User: The target is Probable prefoldin subunit 6.

Target sequence: MVEEIQNKIQLEVDKYKAVQKDYHKALTQRQQLDGQLNENTAVKQELDLLQANAEVFKLIGPVLVKQDVEDAKQNVAKRMDYIRSELKRIDDMITSLDKKQDTHRETISKLQQQFQQIQPKN

Starting binder: GPTVVQVIEKVARRNLDVKIMVIVIVYPDGTPVLNIDADPNDPKHVQMKEDILAAVEQWEKENQ

In silico complex, binder last:
């Protein structure tokens, strides 16, 4: 029936839009993580160039606690590793969502072709 | 007057419930370099970062 094909097209379009929304959300999250990685990379570079007479502090609760420079480097490096792990996770999610979009797009194309075959031109 | 460390600690005392990574490098001439690793999706992180940066900026004006 024409109505059944039209209903299937609309359902698949709705699924495609939902995946597309999740895809764009994941892209935004990736951009935020990349920004955080860049900020931490800049601090790591600053710490690597530090001369012995500079002081490094870390906020612990309401107090800035003086840190050994090597401990501070390690803390920033651990934060960078965490962010890289999260970037890997989000990149895998983006790849999966991209594949889902392709699948929905293909299904919509097939249904549109079937719909056109049962309708007169013009 | 207060040191840059004391200025940042004052902001932190107002934000005890905010878990945020802050690293401060203080050079011998007193110049601070800050890393404030705020989650942009957490309004409390964003506000605390802005408060710290504003406090340090004001401190820098007073200590030219």
């Amino acid at each position: 029936m024409v109505e059944e094909i039209q209903n299937k097209i609309q359902l698949e379009v709705d699924k495609y839009k939902a995946v597309q929304k999740d895809y764009h959300k994941a892209l935004t999250q990736r951009q935020q993580l990349d920004g955080q990685l860049n900020e931490n990379t800049a601090v790591k570079q600053e710490l690597d160039l530090l001369q012995a007479n500079a002081e490094v502090f870390k906020l612990i609760g309401p107090v800035l606690v003086k840190q050994d420079v090597e401990d501070a480097k390690q803390n920033v490096a651990k934060r960078m590793d965490y962010i890289r792990s999260e970037l890997k996770r989000i990149d895998d999610m983006i790849t999966s969502l991209d594949k889902k979009q392709d699948t929905h797009r293909e299904t919509i194309s097939k249904l549109q072709q079937q719909f056109q075959q049962i309708q007169p031109k013009n | 007057g207060p040191t840059v460390v004391q200025v940042i600690e004052k902001v932190a005392r107002r934000n005890l419930d905010v878990k945020i990574m802050v690293i401060v490098i203080v050079y011998p001439d007193g110049t601070p370099v800050l890393n404030i690793d705020a989650d942009p999706n957490d309004p409390k992180h964003v506000q605390m970062k802005e408060d710290i940066l504003a406090a340090v900026e004001q401190w820098e004006k007073e200590n030219q």

Expert: All structures and effects here come from computational prediction and may not reflect real binding.

User: I'm worried p.Val5Ile in the binder might wreck binding. Should I be?

Expert: No, predicted binding holds steady. Either side chain rests against the target's Phe57 and Leu64 from the first helix, so the parent sequence stays.

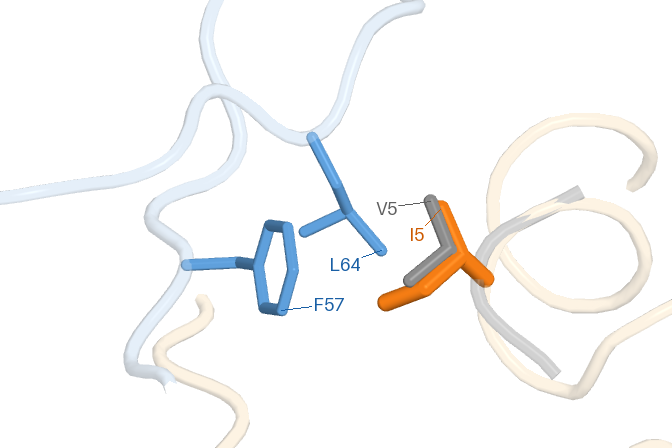
p.Val5Ile beside target Phe57 and Leu64, with the old side chain gray, the new one orange and target residues blue. Only one of the repeated predictions is pictured each time, with dashes for its possible hydrogen bonds; the discussion ignores those that don't recur across predictions.

User: Which way does p.Tyr27Lys shift affinity?

Expert: Neither way, by prediction. On the binder's first strand, tyrosine hydrogen-bonds to target Glu46 and touches Leu50 and Ala54. Lysine trades these for a salt bridge to Glu46, apparently an even exchange.

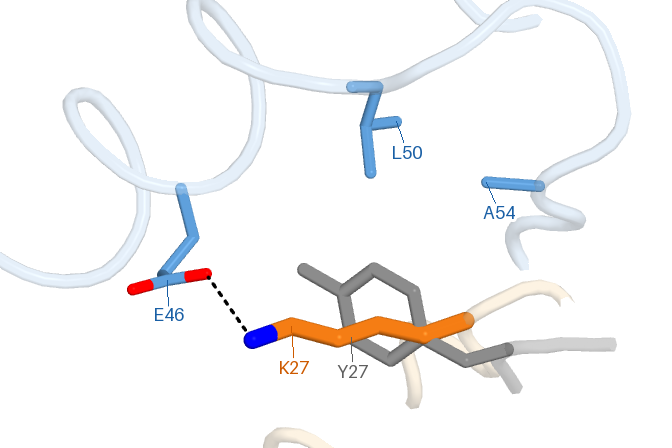
p.Tyr27Lys with target Glu46, Leu50 and Ala54.

User: Would I regret ordering p.Ile36Asp?

Expert: Probably; predicted binding is far worse, with no reliable complex. This loop isoleucine only grazes target Glu39, so lost contacts explain little. Aspartate might repel that glutamate or unsettle the binder's fold.

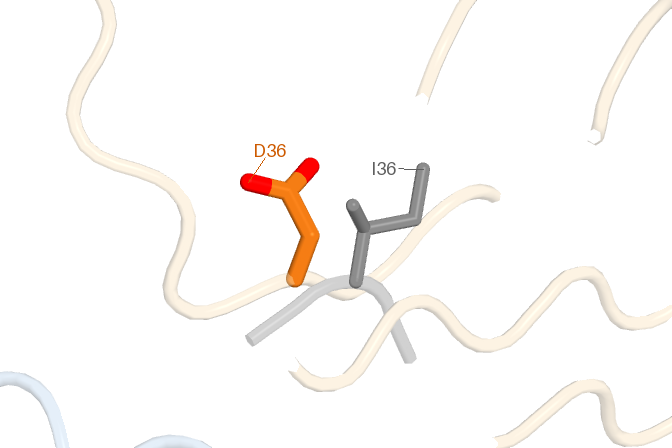
p.Ile36Asp, with no target residue close enough to draw.

User: Could p.Ala38Pro harm binding?

Expert: It is predicted to leave binding alone. Proline keeps this loop's backbone hydrogen bond to target Gln36, though binder Asn41 loses its bond to target Gln32.

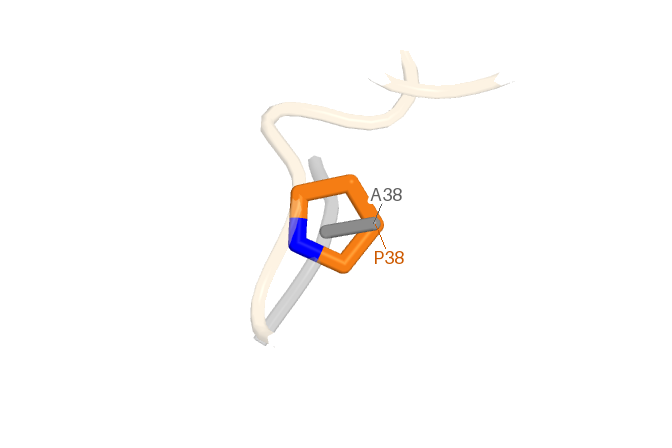
p.Ala38Pro, with no target residue near enough to show.

User: Predict the direction for p.Pro32Lys.

Expert: Affinity likely stays level. Neither proline nor lysine makes lasting contact with the target from this spot on the second strand.

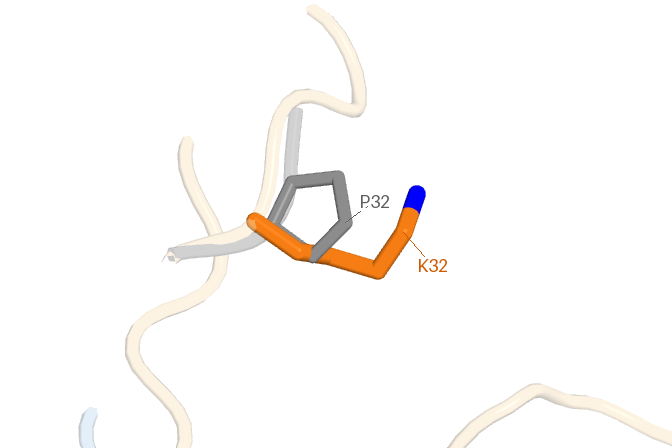
p.Pro32Lys, with no target residue within drawing range.

User: Is p.Pro28Ser something I'd regret?

Expert: Not really; modelled binding is about the same. The loop proline leans on target Asn53, whereas serine forms a backbone-to-backbone hydrogen bond with it.

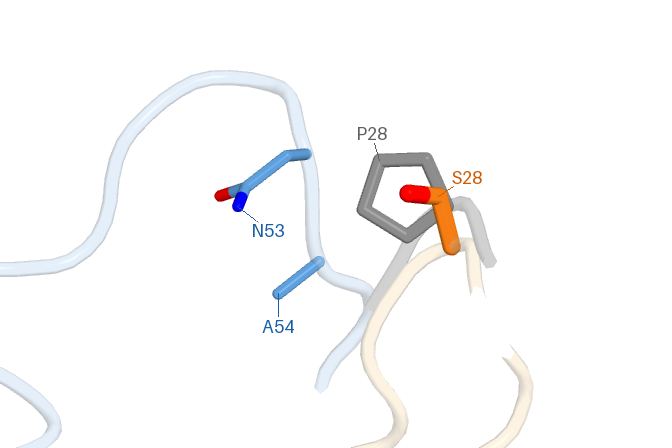
p.Pro28Ser near target Asn53 and Ala54.

User: Should I worry about p.Leu16Gln?

Expert: No, binding is expected to hold. Both loop residues lie against target Pro62, suggesting this contact tolerates a polar side chain.

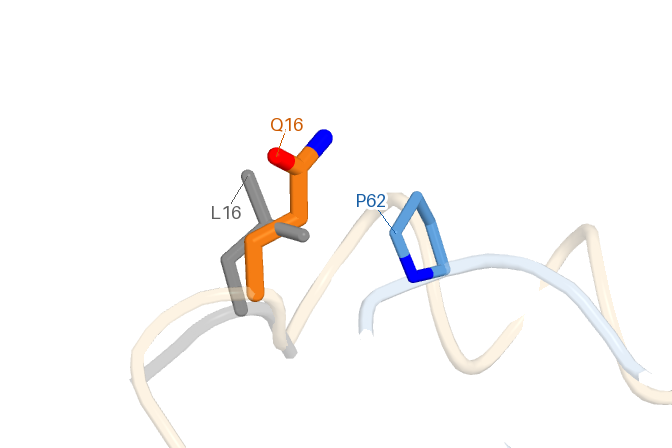
p.Leu16Gln beside target Pro62.

User: Where do p.Met21Leu and p.Asn35Phe together take affinity?

Expert: Neither up nor down, by prediction. The loop methionine skims target Asn40 and Arg79, while leucine meets Lys58. On the second strand, phenylalanine keeps asparagine's contact with target Val43 and adds Asn40. The extra packing brings no evident benefit, so the parent sequence is still the starting binder.

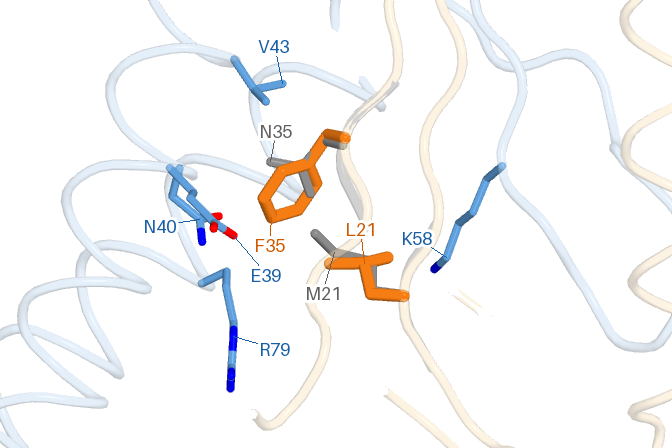
p.Met21Leu and p.Asn35Phe with target Glu39, Asn40, Val43, Lys58 and Arg79.

User: Would I regret ordering p.Glu9Met with p.Ala12Met?

Expert: Probably; predicted binding worsens. In the first helix, Met9 still touches target Val63 and Leu64 but loses glutamate's hydrogen bond to the Leu64 backbone. Met12, like alanine, meets target Leu59 and Pro62. The missing bond or crowding at position 12 could be responsible; this mutant cannot separate them.

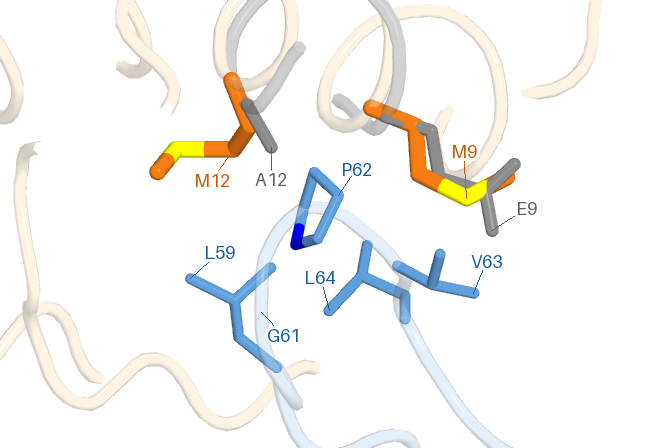
p.Glu9Met and p.Ala12Met with target Leu59, Gly61, Pro62, Val63 and Leu64.

User: Might p.Arg13Gln damage binding?

Expert: No, the prediction shows little change. Both helix residues only brush target Pro62, so arginine's charge seems dispensable.

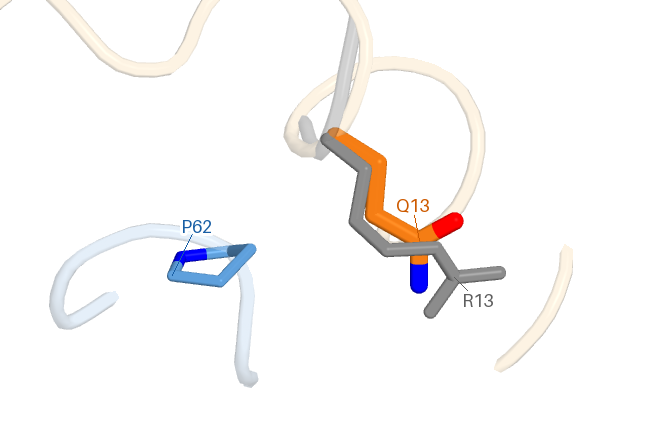
p.Arg13Gln near target Pro62.

User: Predict how p.Pro32Lys with p.Leu34Phe shifts affinity.

Expert: Upward; affinity likely rises, and this mutant becomes the parent sequence. Neither second-strand position held the target steadily before. Now Lys32 packs against target Glu46 and forms a salt bridge with it, while Phe34 covers Glu39, Ala42, Val43 and Glu46. The backbone of binder Ile36 also gains a hydrogen bond to target Asn40.

Since lysine alone changed little, the ring may seat the strand against the target helix and bring the charges together. Phenylalanine is not tested alone, however.

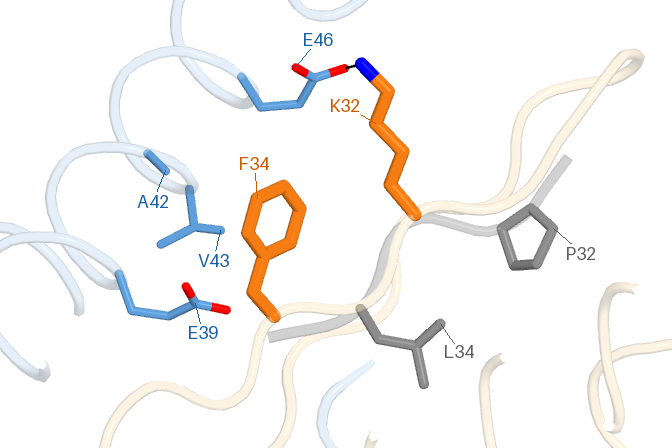
p.Pro32Lys and p.Leu34Phe with target Glu39, Ala42, Val43 and Glu46.

User: On this parent sequence, would I regret p.Ile36Asp?

Expert: Very likely; predicted binding is far worse, and no dependable pose emerges. Ile36 now packs against target Asn40 and Arg79 and hydrogen-bonds to both through its backbone. Aspartate also failed before these contacts formed, hinting that the loop itself needs a nonpolar residue here.

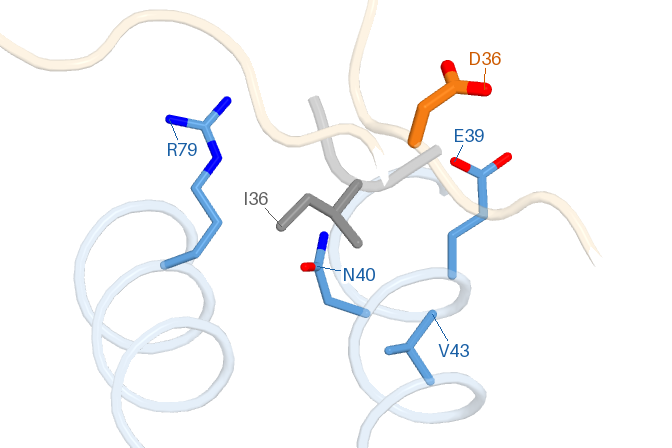
p.Ile36Asp with target Glu39, Asn40, Val43 and Arg79.

User: I'm worried about p.Lys32Ala. Should I be?

Expert: Yes, binding is predicted to worsen. Alanine loses the packing and salt bridge with target Glu46, and binder Phe34 slips off target Glu39 and Ala42. Lysine therefore appears to contribute once phenylalanine is present.

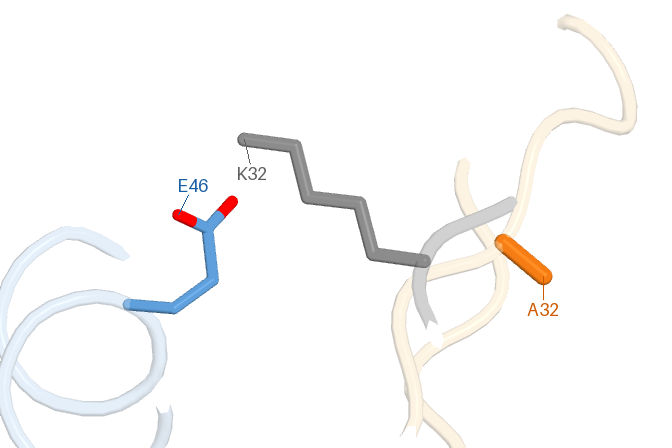
p.Lys32Ala beside target Glu46.

User: Which direction for p.Val22Gln with p.Val33Glu?

Expert: Sharply downward in predicted affinity, with no trustworthy pose. On the first strand, Val22 pairs backbones with target Leu59 and packs against it. On the second, Val33 hardly reaches target Glu39. Valine suits strands, so polar replacements may disrupt the sheet or its packing, but neither mutation can be blamed individually.

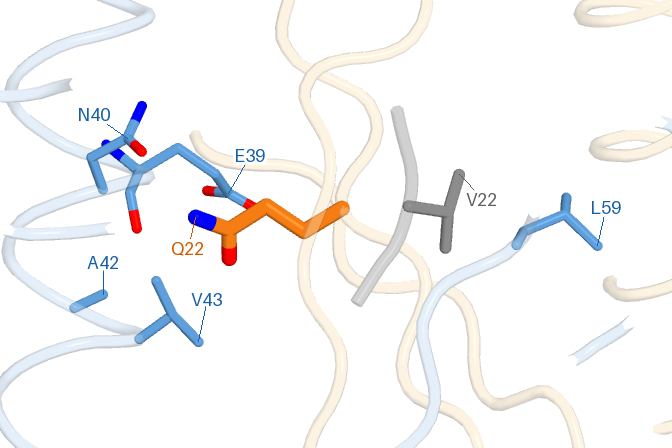
p.Val22Gln laid onto the parent sequence's pose, with target Glu39, Asn40, Ala42, Val43 and Leu59.

User: Is p.Pro28Leu an order I'd regret?

Expert: Probably; modelled binding is far worse, with no convincing complex. Proline sits against target Asn53, and serine was tolerated in the starting binder. Leucine may be too bulky for this loop, though the contacts don't establish that.

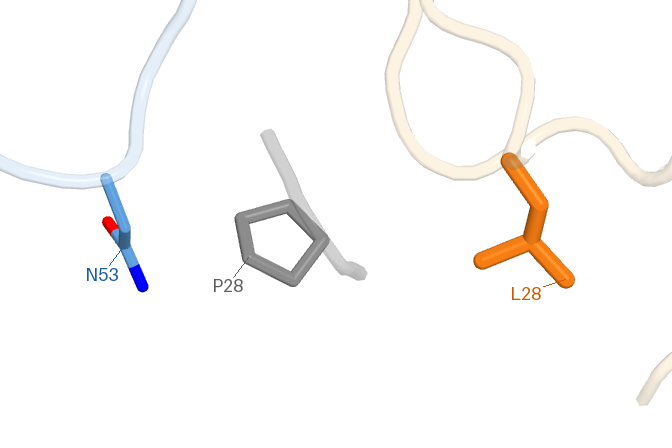
p.Pro28Leu laid onto the parent sequence's pose, beside target Asn53.

User: Could p.Ala38Pro wreck binding in the current parent sequence?

Expert: No, it should enhance it, according to the prediction, and the mutation is carried forward. Alanine's backbone hydrogen bond to target Gln36 gives way to proline packing against Gly35, Gln36 and Glu39. Binder Asp37 gains a hydrogen bond to target Gln36, although Phe34 and Asn35 lose contacts with target Glu39.

This mutation was neutral earlier, so Lys32 and Phe34 may position the loop where the rigid ring can meet the target helix.

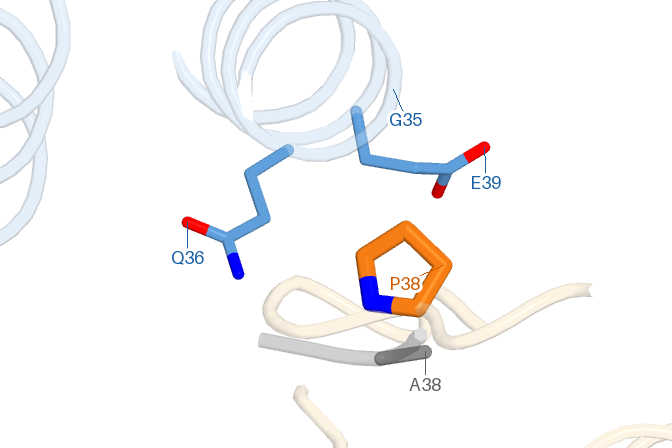
p.Ala38Pro with target Gly35, Gln36 and Glu39.

User: Predict the shift for p.Val26Ile with p.Ile36Asp.

Expert: Steeply downward; affinity likely drops, and no pose is credible. On the first strand, Val26 pairs backbones with target Glu55 and touches Phe57, while Ile36 now packs against target Asn40, Val43 and Arg79. Aspartate's earlier failures make it the likely cause, leaving the effect of Ile26 unknown.

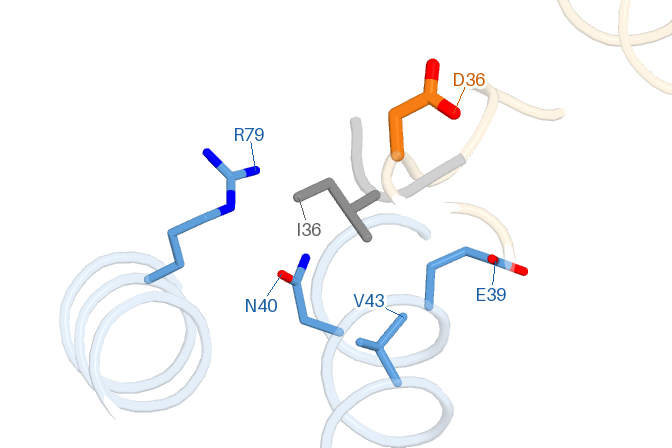
p.Ile36Asp laid onto the parent sequence's pose, with target Glu39, Asn40, Val43 and Arg79.

User: Would I regret p.Tyr27Lys on this parent sequence?

Expert: Probably; predicted binding gets worse. Lysine again forms a salt bridge with target Glu46, but gives up tyrosine's hydrogen bond to it and packing against Glu46, Leu50 and Ala54. Binder Ile25 and Lys32 also stop packing against that glutamate. With Lys32 already supplying a positive charge, a second lysine may no longer compensate for the lost ring.

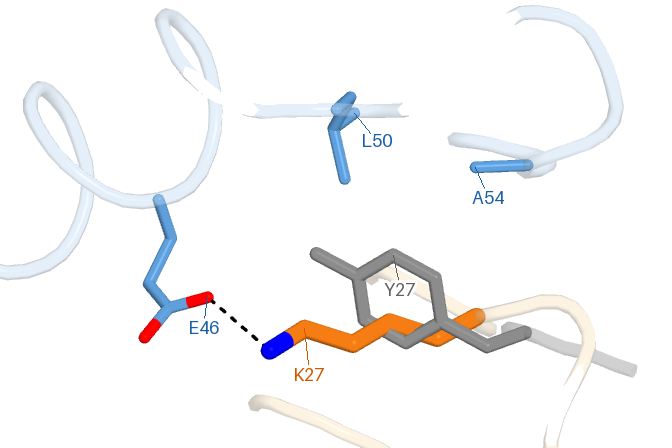
p.Tyr27Lys beside target Glu46, Leu50 and Ala54.

User: Which design is best overall, and what does this target want?

Expert: The best carries p.Pro32Lys, p.Leu34Phe and p.Ala38Pro, and is predicted to bind far better than the starting binder.

Final binder: GPTVVQVIEKVARRNLDVKIMVIVIVYPDGTKVFNIDPDPNDPKHVQMKEDILAAVEQWEKENQ

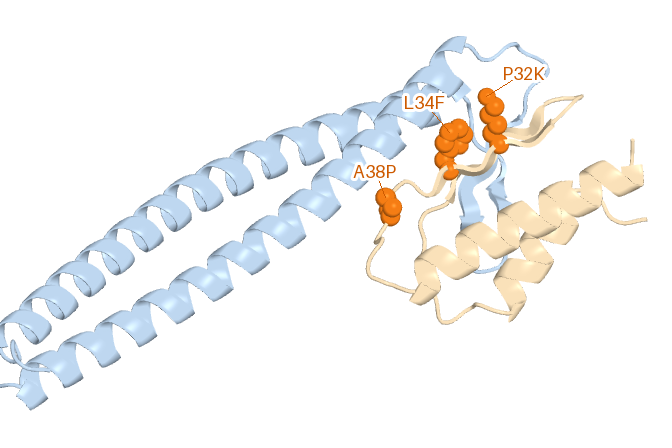
The final complex, with the target pale blue, the binder pale orange and side chains that differ from the start as orange spheres.

The predictions favor a binder strand whose Val22, Val24 and Val26 pair backbones with target Leu59, Phe57 and Glu55. Alongside it, binder Val5, Ile8, Glu9 and Ala12 cover the nonpolar patch around target Leu64, with Glu9 adding a hydrogen bond.

Against the target helix, they favor nonpolar Ile25, aromatic Tyr27 and Phe34, and a single lysine, at binder position 32, facing target Glu46. The following binder loop does best with isoleucine at 36 and, once Lys32 and Phe34 are present, proline at 38.

Binder positions 5, 13 and 16 accept the mutations tried, and 28 appears to need a compact residue. The predictions argue against aspartate at 36, leucine at 28, methionines at both 9 and 12, polar replacements at both 22 and 33, and, once Lys32 is engaged, shortening it to alanine or placing another lysine at 27.